The target is the RlpA-like protein double-psi beta-barrel domain-containing protein from Endocarpon pusillum.

Target sequence: MKSTLIFSLVTLLSTTSLAQKFTGGRATFYSPSVGLGSCGETHADSDLVVAGPSSMMPGACGKTVMITNTGTGNGAGNTISAEVVDTCAGCGESDLDLSIGAFDQLTNGDLAAGVATIDSYGSINERISGSTVKS

Starting nanobody, numbered sequentially along the chain: EVQLVESGGGLVQPGGSLRLSCAASGRTDGVKYIGWFRQAPGKGRELVASIFPSGDGKYYPDSVEGRFTISRDNAKRMVYLQMNSLRAEDTAVYYCAAFVLEDEGSYKMYWGQGTQVTVSS

Co-folded model of the target and the binder:
Amino acid sequence: MKSTLIFSLVTLLSTTSLAQKFTGGRATFYSPSVGLGSCGETHADSDLVVAGPSSMMPGACGKTVMITNTGTGNGAGNTISAEVVDTCAGCGESDLDLSIGAFDQLTNGDLAAGVATIDSYGSINERISGSTVKS
Amino acid sequence: EVQLVESGGGLVQPGGSLRLSCAASGRTDGVKYIGWFRQAPGKGRELVASIFPSGDGKYYPDSVEGRFTISRDNAKRMVYLQMNSLRAEDTAVYYCAAFVLEDEGSYKMYWGQGTQVTVSS
């Protein structure tokens, strides 16, 4: 009885990540190597990182976002994970500005598209980091 | 609204150099970046250099890093691509492109007509 209640409380205390989901957004790309991001780091253009809309910041630094290409172009159906490292002032609430490397993976190298339609979600309390997620 | 005209392509020997020019006209507010793409026969357009309006931000893929240099002259509304140490695999049509956030909030890529670069003995 006591152990069952403890497991029930642990189950209730086991945080399921409260993922924020955004649908019908737009992914663009930028160069994170150009300078210091708003999260205080510089990243290589090949790193899987994103700049999020101002509404996502400030609590999003270092969090993982899962991004799915929901368009009809190259890379349709691709899912990637990326770390939030900067603020995109021009982004709408569902938009993300991807590193060149992340956009390359999302679109199978079609940087000439410039923009892709996406769904995205982030985990606030994810127990498993993006290191174990497909990439 | 943005018009781009490339020039400077031609035939060059391996190891040689070319300088491509891109003249921009029309409305240039909202430009997120200007880039050079290339398209070899039967392939998609590949980004080979980009320049971001905020400062001197520049990007090159590994295939051209250290050989190609993008630069900008704002007074002349020109973007340049200096190509050094050219190889046969650099043979392509080179396009200047501008990626623009339009007034209504949509993105659009504007393309020039392209200029042929041929690297051959």
């Amino acid at each position: 009885m006591k152990s069952t209640l403890i497991f029930s409380l642990v189950t209730l205390l086991s945080t399921t990540s409260l993922a924020q989901k955004f649908t019908g957004g737009r992914a663009t790309f930028y160069s994170p190597s150009v300078g210091l991001g708003s999260c205080g780091e510089t990243h290589a253009d090949s790193d899987l990182v994103v700049a999020g809309p101002s509404s996502m910041m400030p609590g999003a630094c270092g969090k993982t976002v899962m991004i799915t290409n929901t368009g009809t172009g190259n890379g349709a159906g691709n899912t990637i994970s990326a770390e939030v490292v900067d603020t995109c002032a021009g982004c709408g609430e569902s938009d993300l500005d991807l590193s060149i490397g992340a956009f390359d993976q999302l679109t199978n190298g079609d940087l000439a598209a410039g923009v892709a339609t996406i769904d995205s979600y982030g985990s606030i309390n994810e127990r498993i980091s993006g290191s174990t997620v497909k990439s | 609204e943005v018009q781009l005209v490339e020039s400077g392509g031609g035939l060059v020997q391996p190891g040689g150099s070319l300088r491509l020019s891109c003249a921009a006209s029309g409305r240039t507010d909202g430009v997120k970046y200007i880039g050079w793409f290339r398209q070899a026969p039967g392939k998609g357009r590949e980004l080979v250099a980009s320049i971001f309006p905020s400062g001197d931000g520049k990007y090159y893929p590994d295939s051209v890093e250290g050989r190609f240099t993008i630069s900008r002259d704002n007074a002349k509304r020109m973007v340049y691509l200096q190509m050094n140490s050219l190889r046969a695999e650099d043979t392509a049509v080179y396009y200047c492109a501008a990626f623009v956030l339009e007034d209504e909030g949509s993105y659009k890529m504007y393309w020039g007509q392209g200029t042929q670069v041929t690297v051959s003995s």

Every structure and binding outcome here comes from computation, and nothing has been measured.

What does Y107→P do in the binder's CDR3, where the tyrosine rests against target R26, T28 and V115?

Prediction: Binding is sharply diminished, and the calculation cannot place the nanobody reliably. Proline lacks the tyrosine's broad face and restricts the backbone, and either change could unsettle the loop.

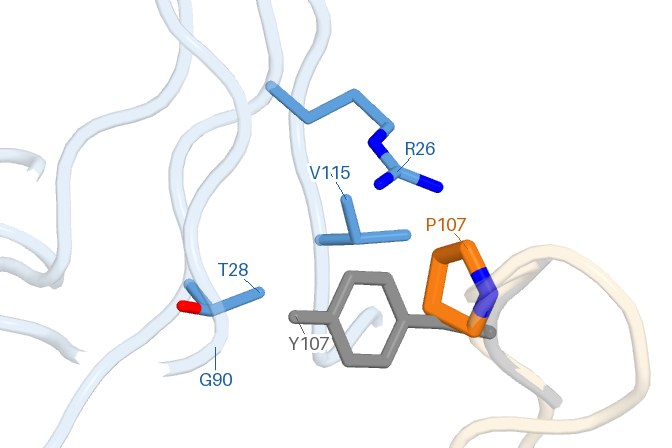
Y107→P overlaid on the earlier pose near target R26, T28 and V115, with the old side chain gray, the new one orange and target residues blue. Here and below, any dashes link polar atoms that lie close in one sampled model; only those that persist from model to model count as bonds in the text.

In CDR2, binder Y59 lies against target D45 and I100. How does Y59→G fare?

Prediction: Computed binding drops steeply, with no dependable binding geometry. Glycine has no side chain, so the likely cost is losing the ring that covers hydrophobic I100.

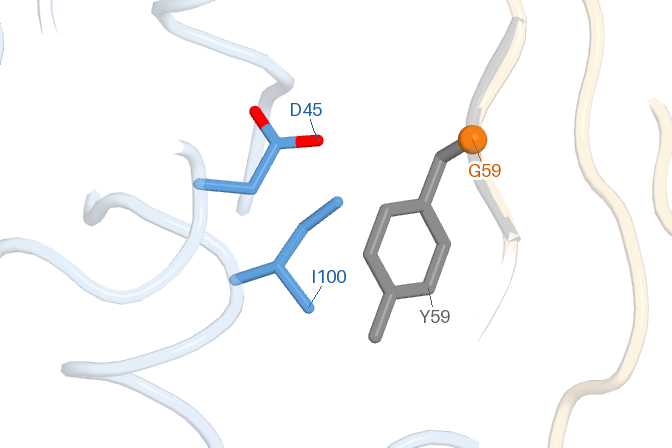
Y59→G overlaid on the earlier pose, with target D45 and I100.

Binder S54, also in CDR2, has no consistent contact with the target. What comes of S54→R?

Prediction: The edit is strongly favored by the calculation and joins the running best. The arginine only grazes target V34, too little contact to explain so large a gain.

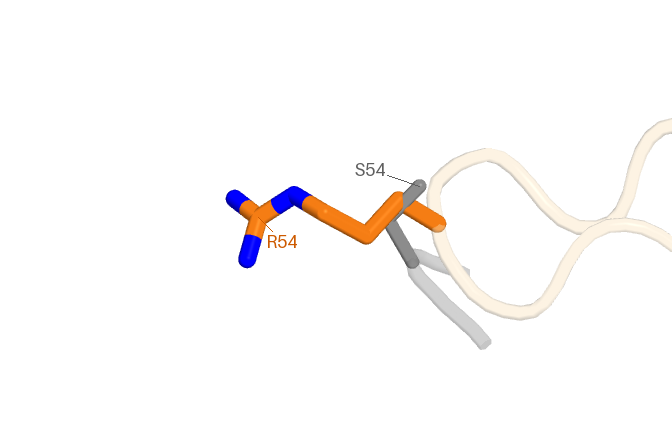
S54→R, with no target residue near enough to be drawn.

What about L101→R, replacing a CDR3 leucine that sits against target G90?

Prediction: This is highly deleterious. The arginine keeps the contact and adds a hydrogen bond to the backbone of G90, so the contacts alone do not account for the loss. A long, charged side chain may be a poor match for a spot that accommodates leucine.

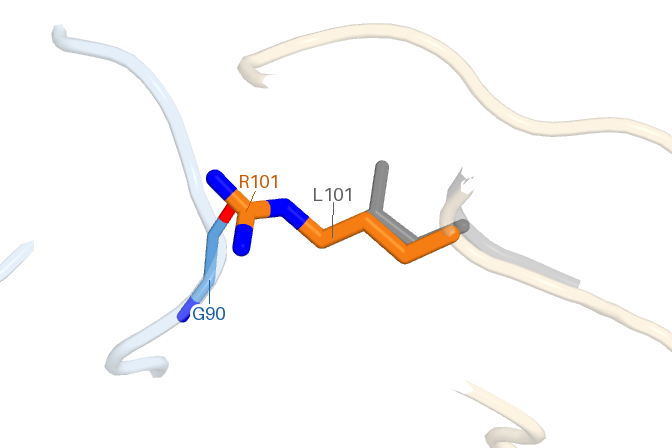
L101→R beside target G90.

Binder K32, in CDR1, forms a salt bridge with target D97. What happens with K32→Q?

Prediction: Computed binding falls a long way, and the complex has no trustworthy arrangement. Glutamine can form hydrogen bonds but is uncharged, which suggests that pairing a positive charge with D97 matters.

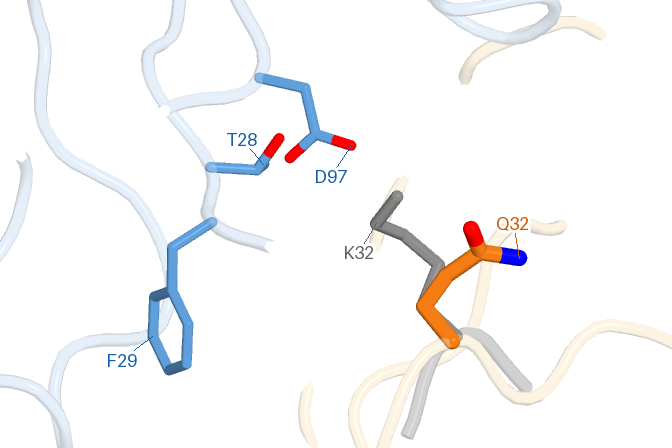
K32→Q with target T28, F29 and D97.

Binder G57, in CDR2, just brushes target V34. Does G57→A change anything?

Prediction: The edit is neutral, and the running best keeps its glycine. The added methyl group settles against V34, but this small hydrophobic contact brings no clear gain here.

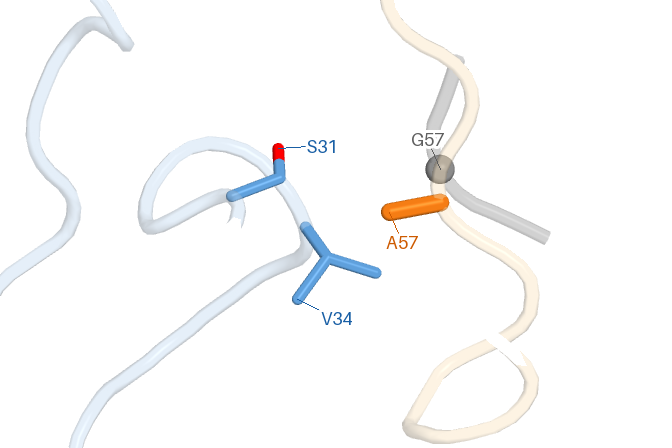
G57→A near target S31 and V34.

How does the binder respond to F99→G, which removes a CDR3 ring lying on target T28 and G114?

Prediction: The calculation strongly disfavors it. Position 99 loses steady contact with the target, and binder G105 and Y107 both let go of target R26, although binder M109 now reaches G114. The ring probably both covers the target and supports the rest of CDR3.

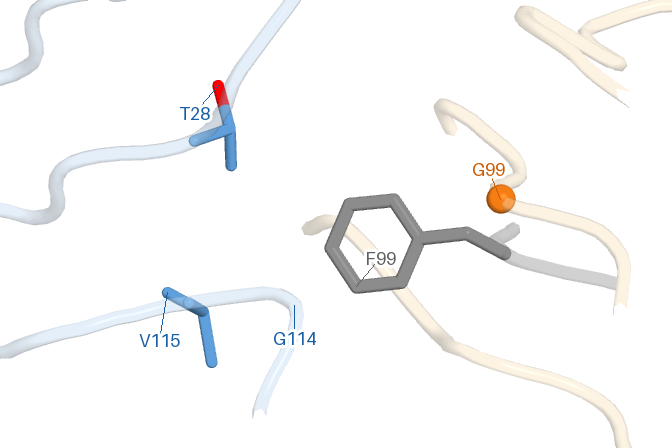
F99→G with target T28, G114 and V115.

What is the effect of L101→K, at the CDR3 leucine that touches target G90?

Prediction: Binding is greatly diminished, and the nanobody's placement becomes uncertain. With lysine and arginine both faring badly, this position seems ill suited to long, positively charged side chains.

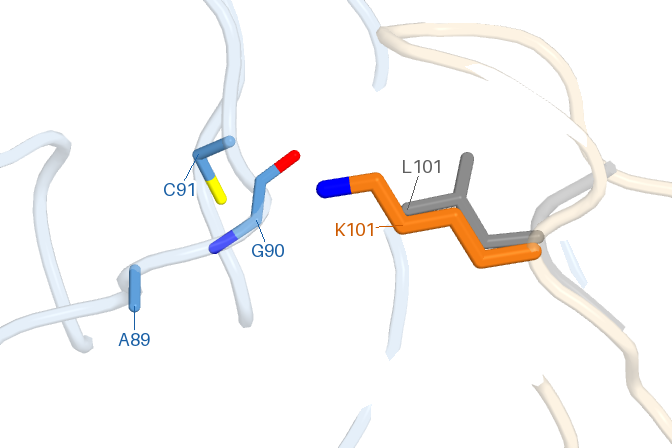
L101→K overlaid on the earlier pose, near target A89, G90 and C91.

Binder G55, in CDR2, makes only glancing contact with target V34. What does G55→R bring?

Prediction: The edit boosts binding and is carried forward alongside R54. The arginine lies against target V34 and G35. Its long side chain probably helps by covering a stretch of target loop that glycine could hardly reach.

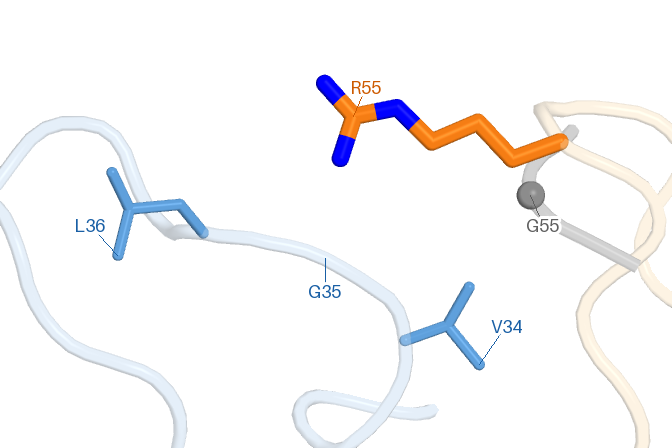
G55→R with target V34, G35 and L36.

In the running best, binder F99 contacts target T28, G114 and V115. Where does F99→T lead?

Prediction: Computed binding goes far down. Threonine loses T28 and only skims G114 and V115, while binder M109 picks up target A112. Like glycine, it appears too small to fill the space the phenyl ring occupies.

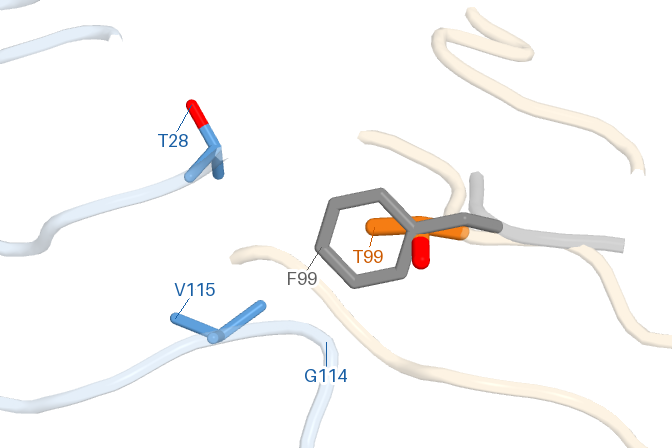
F99→T with target T28, G114 and V115.

What follows from Y59→W, which enlarges the CDR2 ring that covers target D45 and I100?

Prediction: Computed binding is essentially unchanged, so tyrosine stays. Tryptophan holds both contacts and extends to target L111. Elsewhere, binder L101 gains target G90, while binder F99 and Y107 lose target V115. Set beside the glycine result, this suggests that an aromatic ring is useful here but extra bulk adds little.

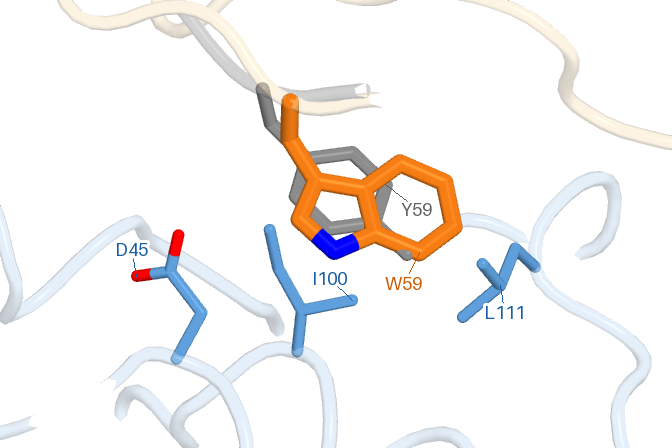
Y59→W with target D45, I100 and L111.

With R55 now in the binder, G57 still only brushes target V34. How does G57→A fare in this setting?

Prediction: It is beneficial and enters the running best. Alanine again sits against V34, while binder L101 gains target G90 and binder F99 and Y107 lose target V115. The only sequence difference from the earlier attempt is R55, so the two residues may work together around V34, though the contacts do not settle this.

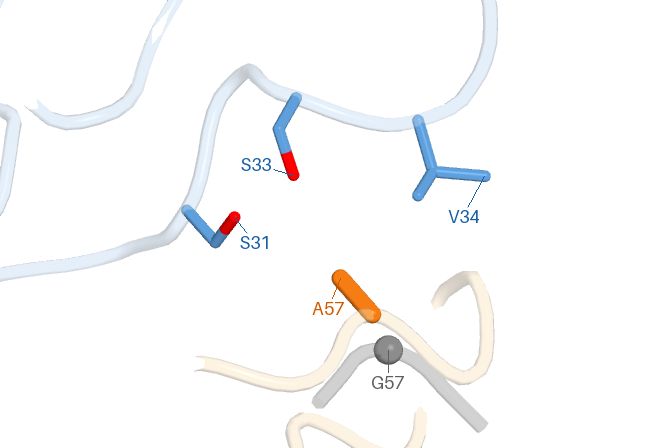
G57→A near target S31, S33 and V34.

Binder S106, in CDR3, lightly touches target R26. What does S106→W do?

Prediction: The edit is disfavored by the calculation. Tryptophan makes no more contact with R26 than serine does, and binder L101 comes away from target G90. The bulky ring may disturb the loop without finding a surface of its own.

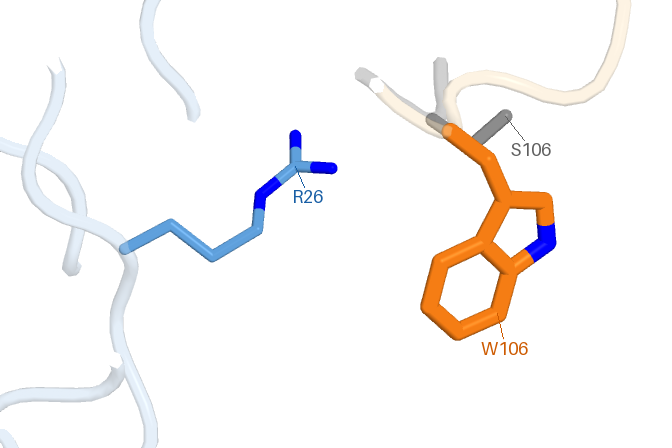
S106→W beside target R26.

Next door, binder Y107 lies on target R26 and T28. What is the result of Y107→E?

Prediction: It diminishes binding severely. Glutamate forms a salt bridge with R26, but loses the ring's packing and comes close to the like charge of target D95. Binder K32 gains a hydrogen bond to T28, while binder L47 and L101 lose target F29 and G90, respectively. Lost packing and repulsion plausibly outweigh the new bonds.

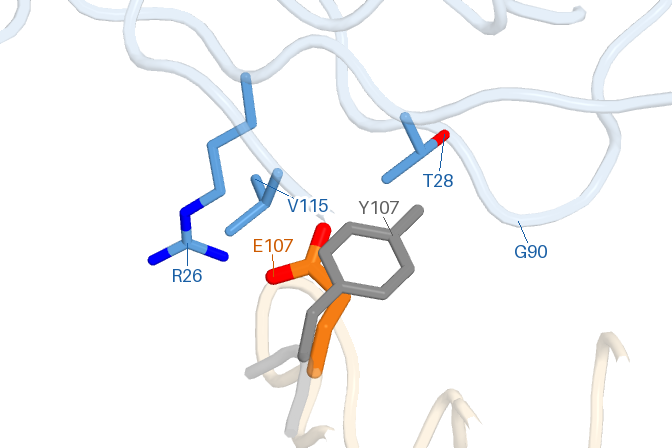
Y107→E with target R26, T28, G90 and V115.

Binder F52, in CDR2, nestles among target F29, Y30, S31 and I100. How does F52→M turn out?

Prediction: The swap is strongly deleterious. Methionine keeps the first three contacts but misses I100. Binder L47 also loses target F29 and binder L101 loses target G90, although binder Y107 regains target V115. A flexible chain seems a poor substitute for a flat, rigid ring on this partly aromatic patch.

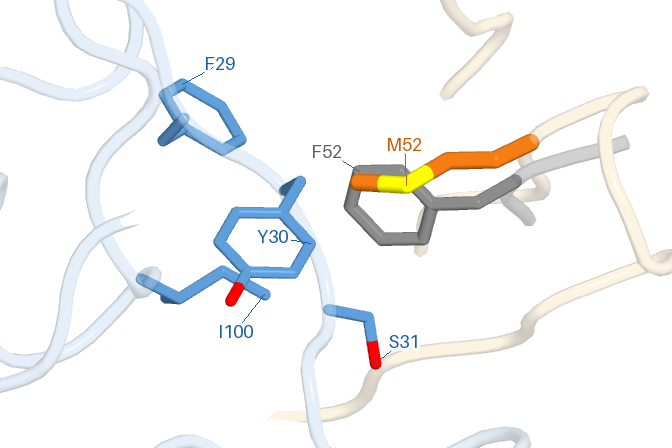
F52→M with target F29, Y30, S31 and I100.

What about Y107→D, putting a short acid in place of the binder ring that rests on target R26 and T28?

Prediction: Computed binding goes down, though less than with glutamate. Aspartate also pairs with R26, and the same shifts occur at binder K32, L47 and L101. It shows no close approach to target D95, which may explain the smaller penalty. All three replacements at this position point to the value of the tyrosine's packing.

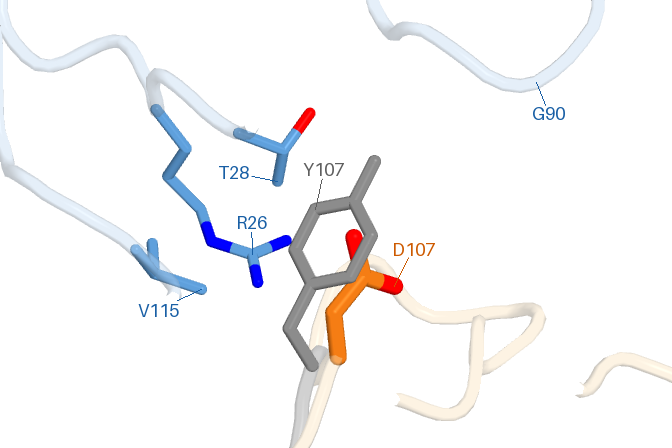
Y107→D with target R26, T28, G90 and V115.

Binder K32 donates a hydrogen bond to the backbone of target F29 and pairs with target D97. What does K32→R do?

Prediction: The exchange is neutral, and lysine is retained. Arginine keeps the salt bridge but gives up the backbone hydrogen bond. Given the large loss with glutamine, positive charge appears to be the main requirement.

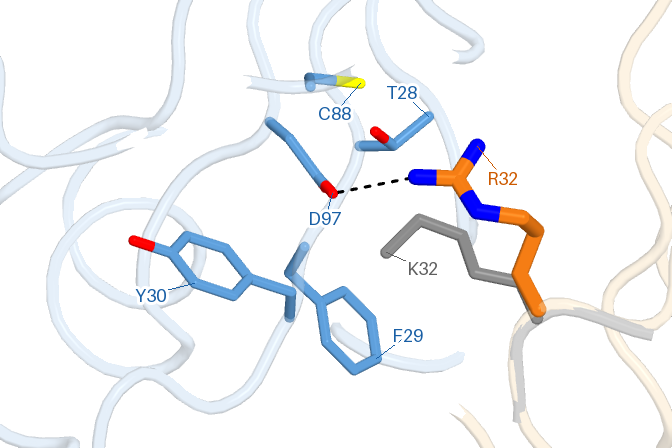
K32→R with target T28, F29, Y30, C88 and D97.

The best design overall carries S54→R + G55→R + G57→A, all in CDR2. It is predicted to bind far better than the starting nanobody, and its interface is modelled with confidence. In this model, binder R55 lies against target V34, hydrogen-bonds to the backbone of target L36 and forms a salt bridge with target D86.

Final sequence: EVQLVESGGGLVQPGGSLRLSCAASGRTDGVKYIGWFRQAPGKGRELVASIFPRRDAKYYPDSVEGRFTISRDNAKRMVYLQMNSLRAEDTAVYYCAAFVLEDEGSYKMYWGQGTQVTVSS

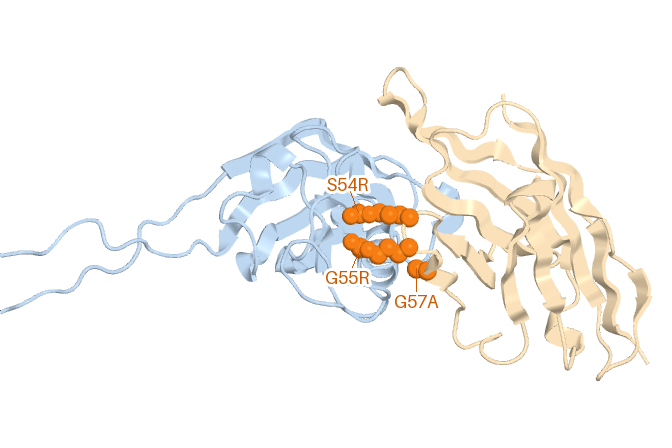
The whole final complex, with the target pale blue, the binder pale orange and the side chains that differ from the start as orange spheres.

For this target, the predictions favor a binder with aromatic rings at four positions: F52 against target F29, Y30, S31 and I100; Y59 or W59 over target D45 and I100; F99 on target T28 and G114; and Y107 on target R26 and T28. They also favor lysine or arginine at binder position 32 to pair with target D97, and leucine at 101 beside target G90. Binder Y33 and L47 contact target F29, and framework residues F37, L47 and W111 together cover target L111 and A112, but these positions are untested.

The predicted gains come from the CDR2 residues near target V34: arginine at 55, alanine at 57 once that arginine is present, and arginine at 54, whose benefit the contacts leave unexplained. The calculations argue against replacing the four rings with nonaromatic residues, removing the charge at 32, putting a positive charge at 101 or placing tryptophan at 106. Trading the ring at 107 for an acid is also disfavored, even though it creates a salt bridge with target R26.